User: How can an antibody grip a helical surface that mixes small nonpolar side chains and exposed backbone with charged groups? The target is a helix-turn-helix domain-containing protein from Azospirillaceae.

Target: MGWHPADIRAAVEKRGSTLKAVAVAAEVHEDACRFALRHRHVGGERALSEFLNIALWELWPDRWSRHGARLDHRTKELRERRNPMGNAAELSCQKNKAA

Starting antibody Fv: VH: EVQLQESGPSLVKPSQTLSLTCSVTGDSITIGNGSWIRKFPGNKLEYMGYIFGGALTNYHPSLKSRISITRDTSKNQHYLQLSSVTTEDTATYYCANRQLGYWGEGTLVTVSA VL: DIVLTQSPATLSVTPGDSVSLSCRASQSVGSFLHWYQQKSHESPRLLIKYVSTLLSGIPSRFSGSGSGTDFTLSINSVETEDFGMYFCQQSGSLPYTFGGGTKLEIK

Predicted starting complex, target first:
């Protein structure tokens, strides 16, 4: 279970900073950390993880493995796009397994 | 292979500023944080603070008035300065990176008149 | 500051024994509890992050458990290379703090 965006914002604020300041200090786009709260963004994710001193997989277990490898949600998304009727037929079984 | 090495004087007089350098090889310090930890006689460890990026720092409250952690990405180095030292600052000083996953060898600093 | 109390202060064992080292926090640190080993004349070595996650290269005889305020490092069948100091460290609240350590020594 990953961190809720509100909890990440609070953790940054409790350390006396802002999402923008963290992004700028990490030399990534100033919106990268804010964007990373709800969307995949490697640069923003790494900046927040290092600033907060919290592992990437603790913050975003759906984006990072426990070994620090990036999890490719595009592969999962592409599989679901390629089999839309199978998803309907497999909802009782495959979705429990995948979800 | 990531390696960290502390360097600086081993003897500092009271009231002076302790200055240490952490040299990092095998990893870039650009995005990560650089931490300083010290071990007092009697095996007590204290997390002194860290720097993130060029300017974002977080220091132990008891040291906040005396500590400065900085970095130079062109040299891939972190720096510790601790001002107004006393004999109570005698300790082995370590630098560490990647959320304390990599540690330097440590350097003993003695504060003595 | 969160105080981490490690017990026992010294644990004397024979190689092959299985042991458990305790770390107790003065208030909850959630899962933000980490374990380090420090052998004589060496720097600390991170063994376990977040209670139970073994770092790459750490022997599987090491394991961690616990939550909140009560944490345990276990070593199944101690080997001669395991003797030294063990520290817990919390990152749940600033400032980060370390326990006082447990010395694991040969009986």
């Amino acid at each position: 279970m990953g961190w809720h965006p509100a909890d990440i914002r609070a953790a940054v604020e409790k350390r006396g900073s802002t999402l923008k300041a963290v992004a700028v200090a990490a030399e990534v786009h100033e919106d990268a950390c804010r964007f990373a709260l709800r969307h995949r963004h490697v640069g923003g994710e790494r900046a927040l993880s290092e600033f907060l001193n919290i592992a990437l997989w603790e913050l975003w277990p759906d984006r990072w493995s426990r070994h620090g490898a990036r999890l490719d949600h595009r592969t999962k998304e592409l599989r679901e796009r390629r089999n839309p009727m199978g998803n309907a037929a497999e909802l009782s079984c495959q979705k429990n397994k995948a979800a | 292979e990531v390696q960290l090495q502390e360097s600086g004087p081993s003897l500092v007089k009271p009231s002076q500023t302790l200055s240490l350098t952490c040299s990092v090889t095998g990893d870039s310090i650009t995005i990560g944080n650089g931490s300083w930890i010290r071990k007092f006689p009697g095996n007590k460890l204290e997390y002194m603070g860290y720097i993130f990026g060029g300017a974002l720092t977080n220091y132990h409250p008891s040291l906040k008035s005396r500590i400065s952690i900085t970095r130079d990405t062109s040299k891939n180095q972190h720096y510790l300065q601790l001002s107004s030292v006393t004999t109570e600052d005698t300790a082995t000083y370590y630098c560490a990176n990647r959320q304390l996953g990599y540690w330097g060898e440590g350097t003993l600093v003695t504060v003595s008149a | 500051d969160i105080v981490l109390t490690q017990s026992p202060a010294t644990l004397s064992v024979t190689p092959g024994d299985s042991v458990s080292l305790s770390c107790r926090a003065s208030q909850s640190v959630g899962s933000f509890l980490h374990w380090y080993q420090q052998k004589s004349h060496e720097s600390p070595r991170l063994l376990i992050k977040y209670v139970s996650t073994l770092l790459s290269g750490i022997p599987s005889r090491f394991s961690g458990s616990g939550s909140g305020t009560d944490f345990t490092l276990s070593i199944n069948s101690v080997e001669t290379e395991d003797f030294g100091m063990y520290f817990c460290q919390q990152s749940g609240s600033l400032p980060y703090t370390f326990g006082g350590g447990t010395k694991l020594e040969i009986k």

Expert: It has to cover nonpolar patches while finding partners for the polar groups it buries. All structures here, and all verdicts on binding, are computed rather than measured. Numbering runs sequentially along each chain.

User: What does the first step, heavy-chain G53Y in CDR-H2, do?

Expert: Predicted binding is probably reduced. The glycine only grazes target A25, and the tyrosine variant cannot be placed reliably. There may be too little room for a ring.

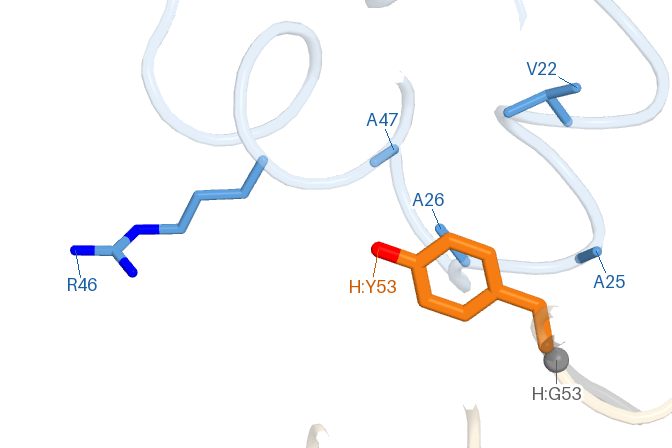
Heavy-chain G53Y overlaid near target A25 and A26, with the old residue gray, the new orange and the target blue. Throughout, dashed lines are the polar contacts of just the one model drawn; the description keeps to bonds found in a majority of the models.

User: And the smaller heavy-chain G53N?

Expert: Predicted affinity is lower, and the binding geometry is again uncertain. Both results suggest that this turn beside target A25 needs glycine's small size or backbone freedom.

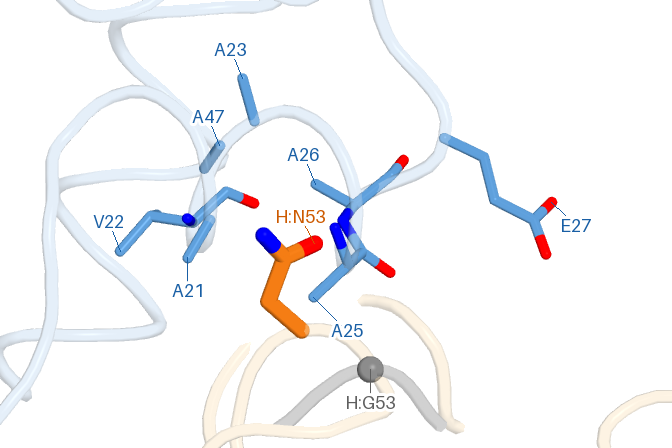
Heavy-chain G53N overlaid near target A25, A26 and E27.

User: What about heavy-chain L56A, in the same loop?

Expert: The modelled interaction gets weaker. Leucine rests against target V22, A25 and F51. Alanine gives no dependable model and is presumably too short to cover that nonpolar patch.

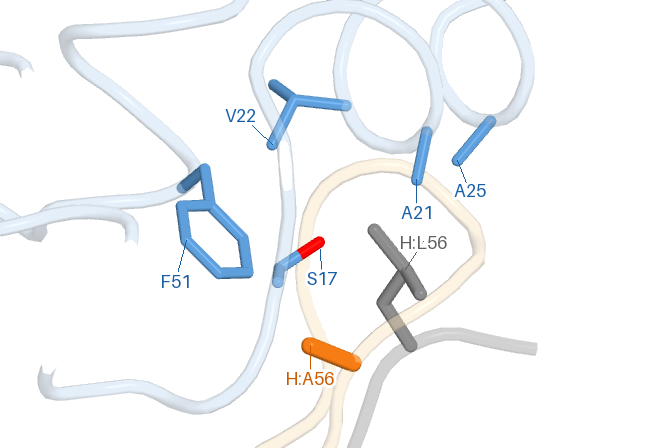
Heavy-chain L56A overlaid near target V22, A25 and F51.

User: How does heavy-chain I31T/Q99R fare?

Expert: The pair is predicted to destabilize the complex. In CDR-H1, I31 lies against target R46; in CDR-H3, Q99 hydrogen-bonds to target S49 and touches N53. The new contacts are uncertain, and neither mutation can be blamed alone.

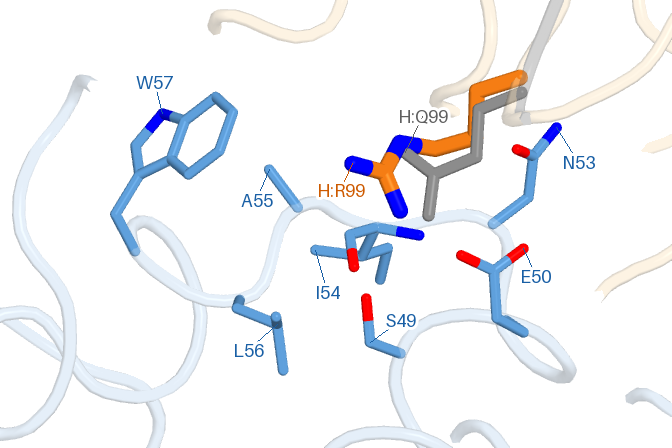
Heavy-chain Q99R overlaid near target S49, E50 and N53.

User: What happens with heavy-chain Y50H in CDR-H2?

Expert: Predicted binding is reduced. Tyrosine hydrogen-bonds to the backbone of target F51, while the histidine variant has no clear placement. Its smaller, more polar ring may fill the space poorly.

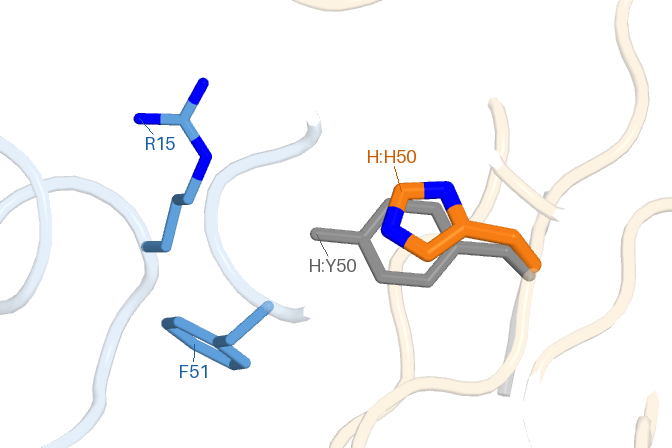
Heavy-chain Y50H overlaid near target R15 and F51.

User: And heavy-chain I31L?

Expert: Predicted binding is essentially unchanged. The antibody shifts, and leucine meets target A26 where isoleucine met R46, apparently an even trade. The starting design remains the running best.

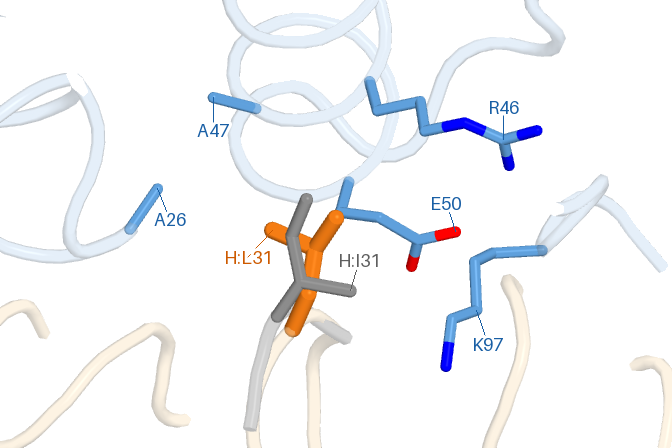
Heavy-chain I31L near target A26 and R46.

User: What does light-chain L94G do in CDR-L3?

Expert: Predicted affinity is lower. Leucine leans on target R15, whose long carbon stem offers nonpolar surface. The glycine variant yields no trustworthy arrangement, perhaps because it removes that contact and loosens the loop.

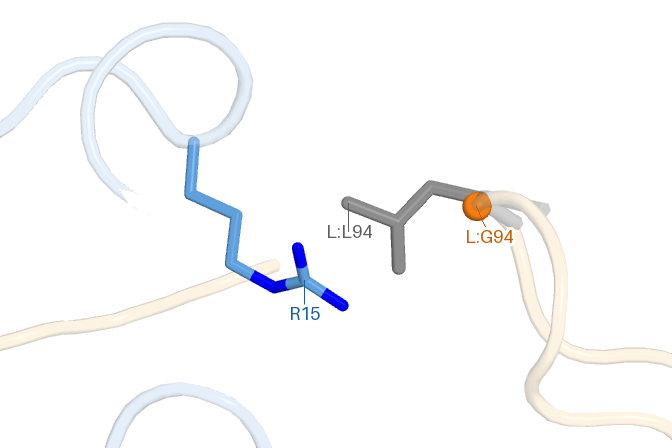
Heavy- and light-chain antibody's light-chain L94G overlaid near target R15.

User: What about heavy-chain N33Q in CDR-H1?

Expert: Predicted binding is improved, making this the running best. Asparagine hydrogen-bonded to the backbone of target E50; the longer glutamine bonds to the backbone of F51 and also lies against that residue.

The antibody repositions, losing the salt bridge from heavy-chain R98 to target E50. Light-chain F32 gains contact with target A11 and R15, and light-chain Y50 hydrogen-bonds to R15. The benefit may come from this whole rearrangement.

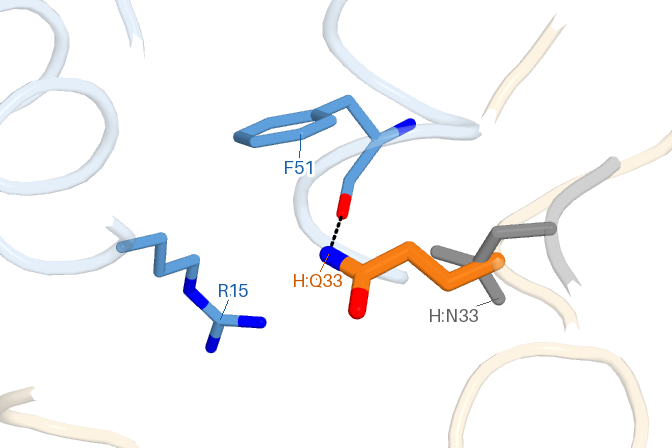
Heavy-chain N33Q near target R15 and F51, with the old binder overlaid.

User: From there, how does heavy-chain F52V with light-chain F32Y fare?

Expert: The modelled interaction gets much weaker. In CDR-H2, F52 covers target V22, A25, E50 and F51; in CDR-L1, F32 covers target W3, A11 and R15. The variant cannot be positioned reliably. Valine may leave a gap, or tyrosine's hydroxyl may fit badly; this step cannot separate the two.

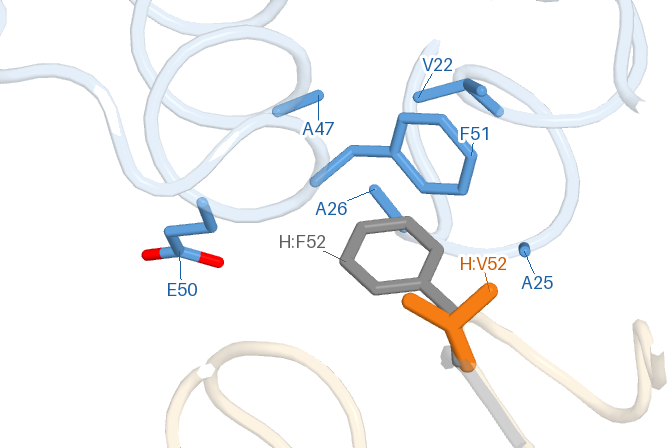
Heavy-chain F52V overlaid near target V22, A25, E50 and F51.

User: And heavy-chain Q33I?

Expert: Predicted affinity holds about level, so glutamine stays. Isoleucine keeps the contact with target F51 without the hydrogen bond, suggesting that nonpolar contact can suffice here. Light-chain F32 trades target R15 for K14, and light-chain S91 loses its bond to R15.

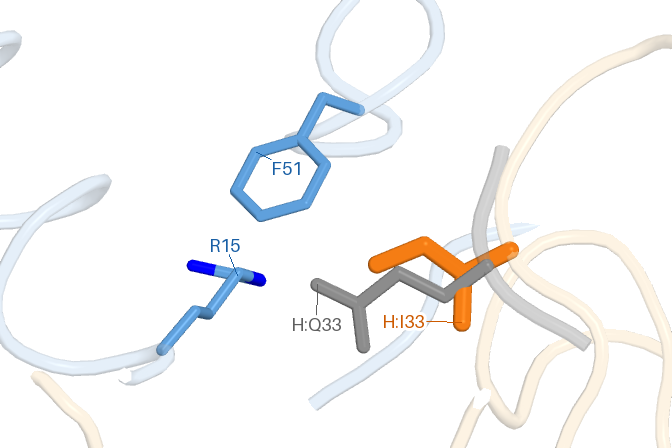
Heavy-chain Q33I near target R15 and F51, with the old binder overlaid.

User: What does heavy-chain Y50W do?

Expert: Predicted binding is about the same, and tyrosine stays. In the running best, it touches target F51 and hydrogen-bonds to the R15 backbone. Tryptophan keeps only the F51 contact, and as the antibody shifts, heavy-chain N58 loses its bond to the backbone of target G16. A large aromatic ring may matter more than the hydroxyl.

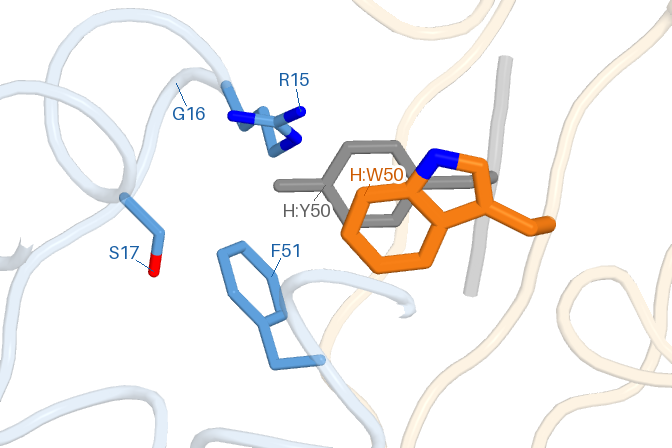
Heavy-chain Y50W near target R15, G16 and F51.

User: What about heavy-chain Y50L with light-chain F32I?

Expert: Together they are predicted to destabilize the complex severely, leaving no credible placement. Branched side chains replace one ring against target F51 and another against W3, A11 and R15. Losing flat contact surface could explain it, though either mutation might be responsible.

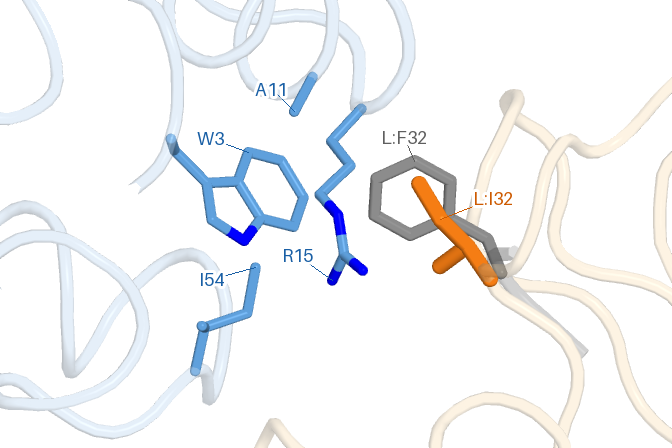
Light-chain F32I overlaid near target W3, A11 and R15.

User: And heavy-chain L56S?

Expert: Predicted affinity is far lower. Leucine now sits on target A21, V22 and A25, while serine's contacts are unresolved. As with alanine, the likely problem is lost nonpolar bulk, and a hydroxyl is a poor match for these methyl groups.

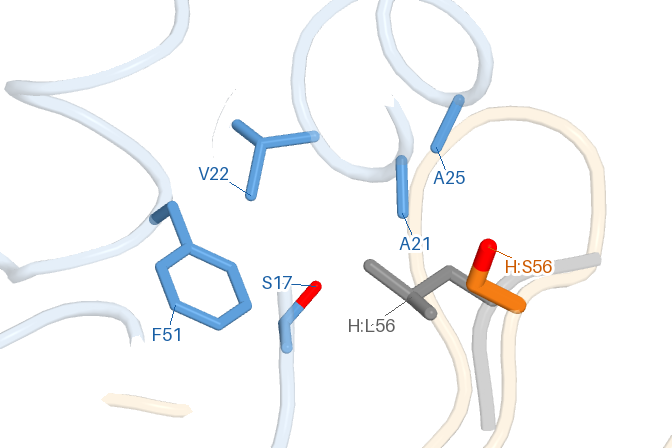
Heavy-chain L56S overlaid near target A21, V22 and A25.

User: How does heavy-chain G54S with light-chain S91D fare?

Expert: The modelled interaction gets stronger, and both enter the running best. In CDR-H2, serine keeps glycine's backbone hydrogen bond to target A25. In CDR-L3, aspartate turns a hydrogen bond with target R15 into a salt bridge. Light-chain K49 also gains a bond to the backbone of target N53. Charge pairing is a plausible cause, but neither mutation is tested alone.

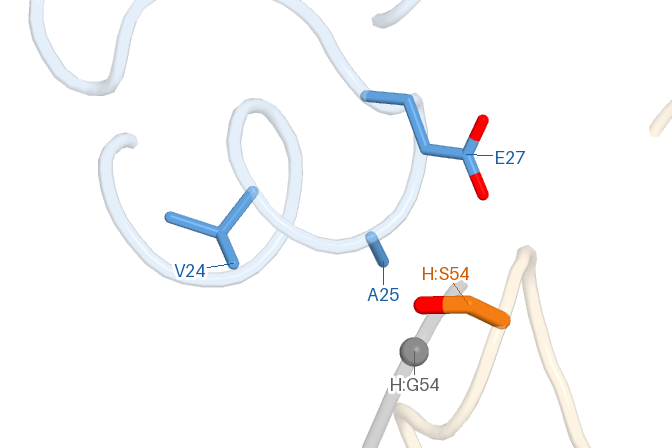
Heavy-chain G54S near target V24, A25 and E27.

User: What happens with light-chain L94V?

Expert: Predicted binding is greatly improved, so valine is carried forward. Leucine by now only brushes target K14 and G16. Valine nestles against R15 and forms a backbone-to-backbone hydrogen bond with K14. Its shorter side chain may let the loop approach while keeping nonpolar contact that glycine cannot offer.

Light-chain D91 gains a backbone hydrogen bond with target R15, and light-chain F32 exchanges target A11 for I54. Light-chain Y50 bonds to the backbone of target N53, while light-chain K49 and heavy-chain R98 lose their bonds to that residue.

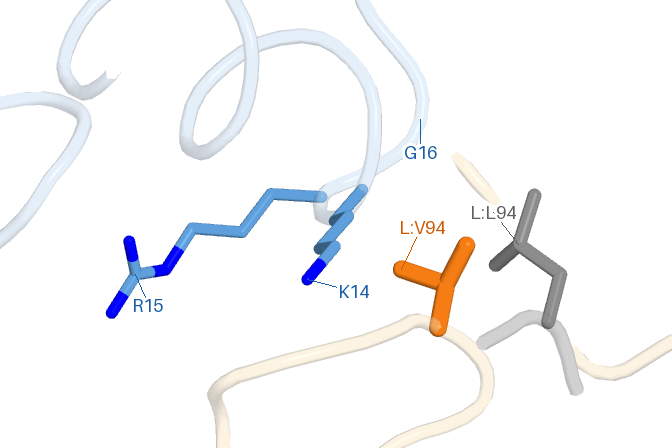
Light-chain L94V near target K14, R15 and G16.

User: And light-chain F32D?

Expert: Predicted affinity is lower. Aspartate forms a salt bridge with target R15 but gives up the ring's contacts with W3, R15 and I54. The backbone bonds of light-chain D91 and V94 disappear, and light-chain Y50 switches partners. The charge pair apparently cannot repay those losses.

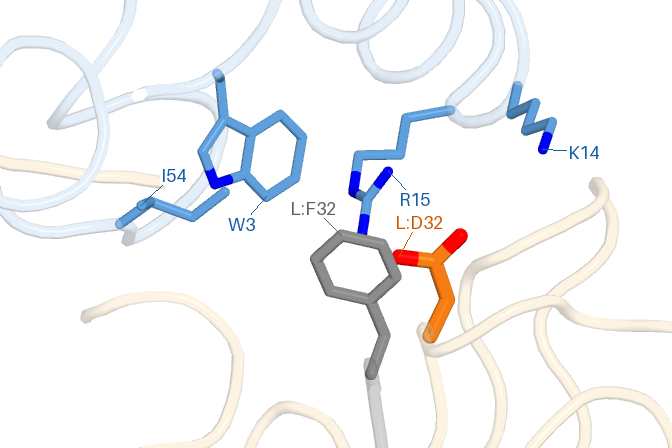
Light-chain F32D near target W3, R15 and I54.

User: What about heavy-chain F52W?

Expert: It is predicted to destabilize the complex. Tryptophan keeps phenylalanine's partners, adds target A26 and A47, and hydrogen-bonds to E50, as does the backbone of heavy-chain G32. Heavy-chain Q33 stops resting on target F51, which may signal crowding, but the contacts do not clearly explain the decline.

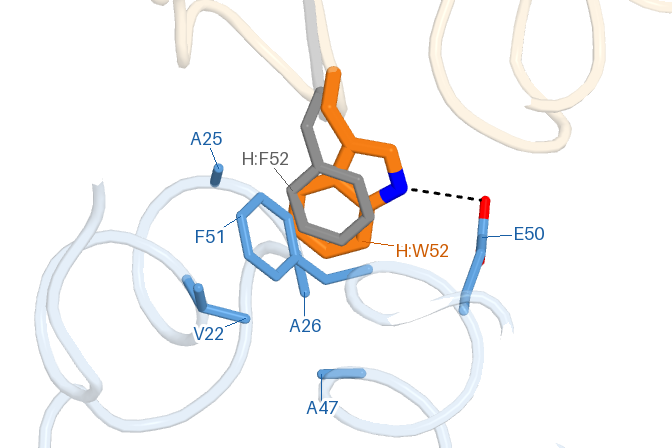
Heavy-chain F52W near target A26, A47, E50 and F51.

User: Which design is best overall, and what does this target want?

Expert: The best carries heavy-chain N33Q/G54S and light-chain S91D/L94V, with much higher predicted affinity than the start.

Final design: VH: EVQLQESGPSLVKPSQTLSLTCSVTGDSITIGQGSWIRKFPGNKLEYMGYIFGSALTNYHPSLKSRISITRDTSKNQHYLQLSSVTTEDTATYYCANRQLGYWGEGTLVTVSA VL: DIVLTQSPATLSVTPGDSVSLSCRASQSVGSFLHWYQQKSHESPRLLIKYVSTLLSGIPSRFSGSGSGTDFTLSINSVETEDFGMYFCQQDGSVPYTFGGGTKLEIK

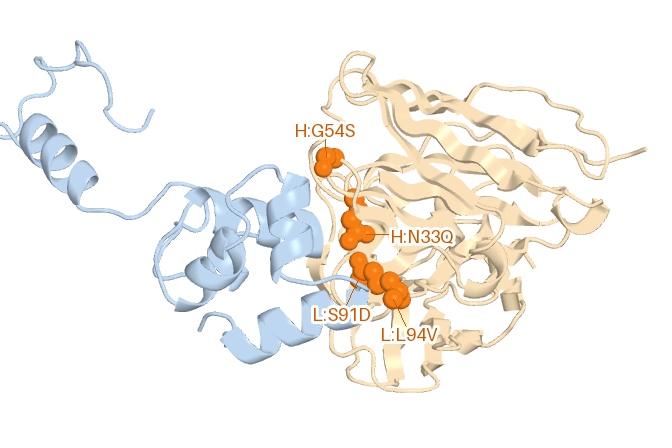
The final complex, with the target pale blue, the binder pale orange and mutated side chains as orange spheres.

The predictions favor nonpolar coverage of target V22, A25 and F51 by phenylalanine at heavy-chain 52 and leucine at heavy-chain 56. Beside target F51, they favor tyrosine or tryptophan at heavy-chain 50 and glutamine or isoleucine at heavy-chain 33.

Around target R15, they favor compact valine at light-chain 94 and phenylalanine at light-chain 32, which also covers target W3 and I54. Aspartate at light-chain 91 fits too, though its support comes only from a paired change.

They argue against replacing glycine at heavy-chain 53 with bulkier residues, shrinking heavy-chain 56, placing histidine at heavy-chain 50 or tryptophan at heavy-chain 52, removing the side chain at light-chain 94, and trading the light-chain F32 ring for a negative charge.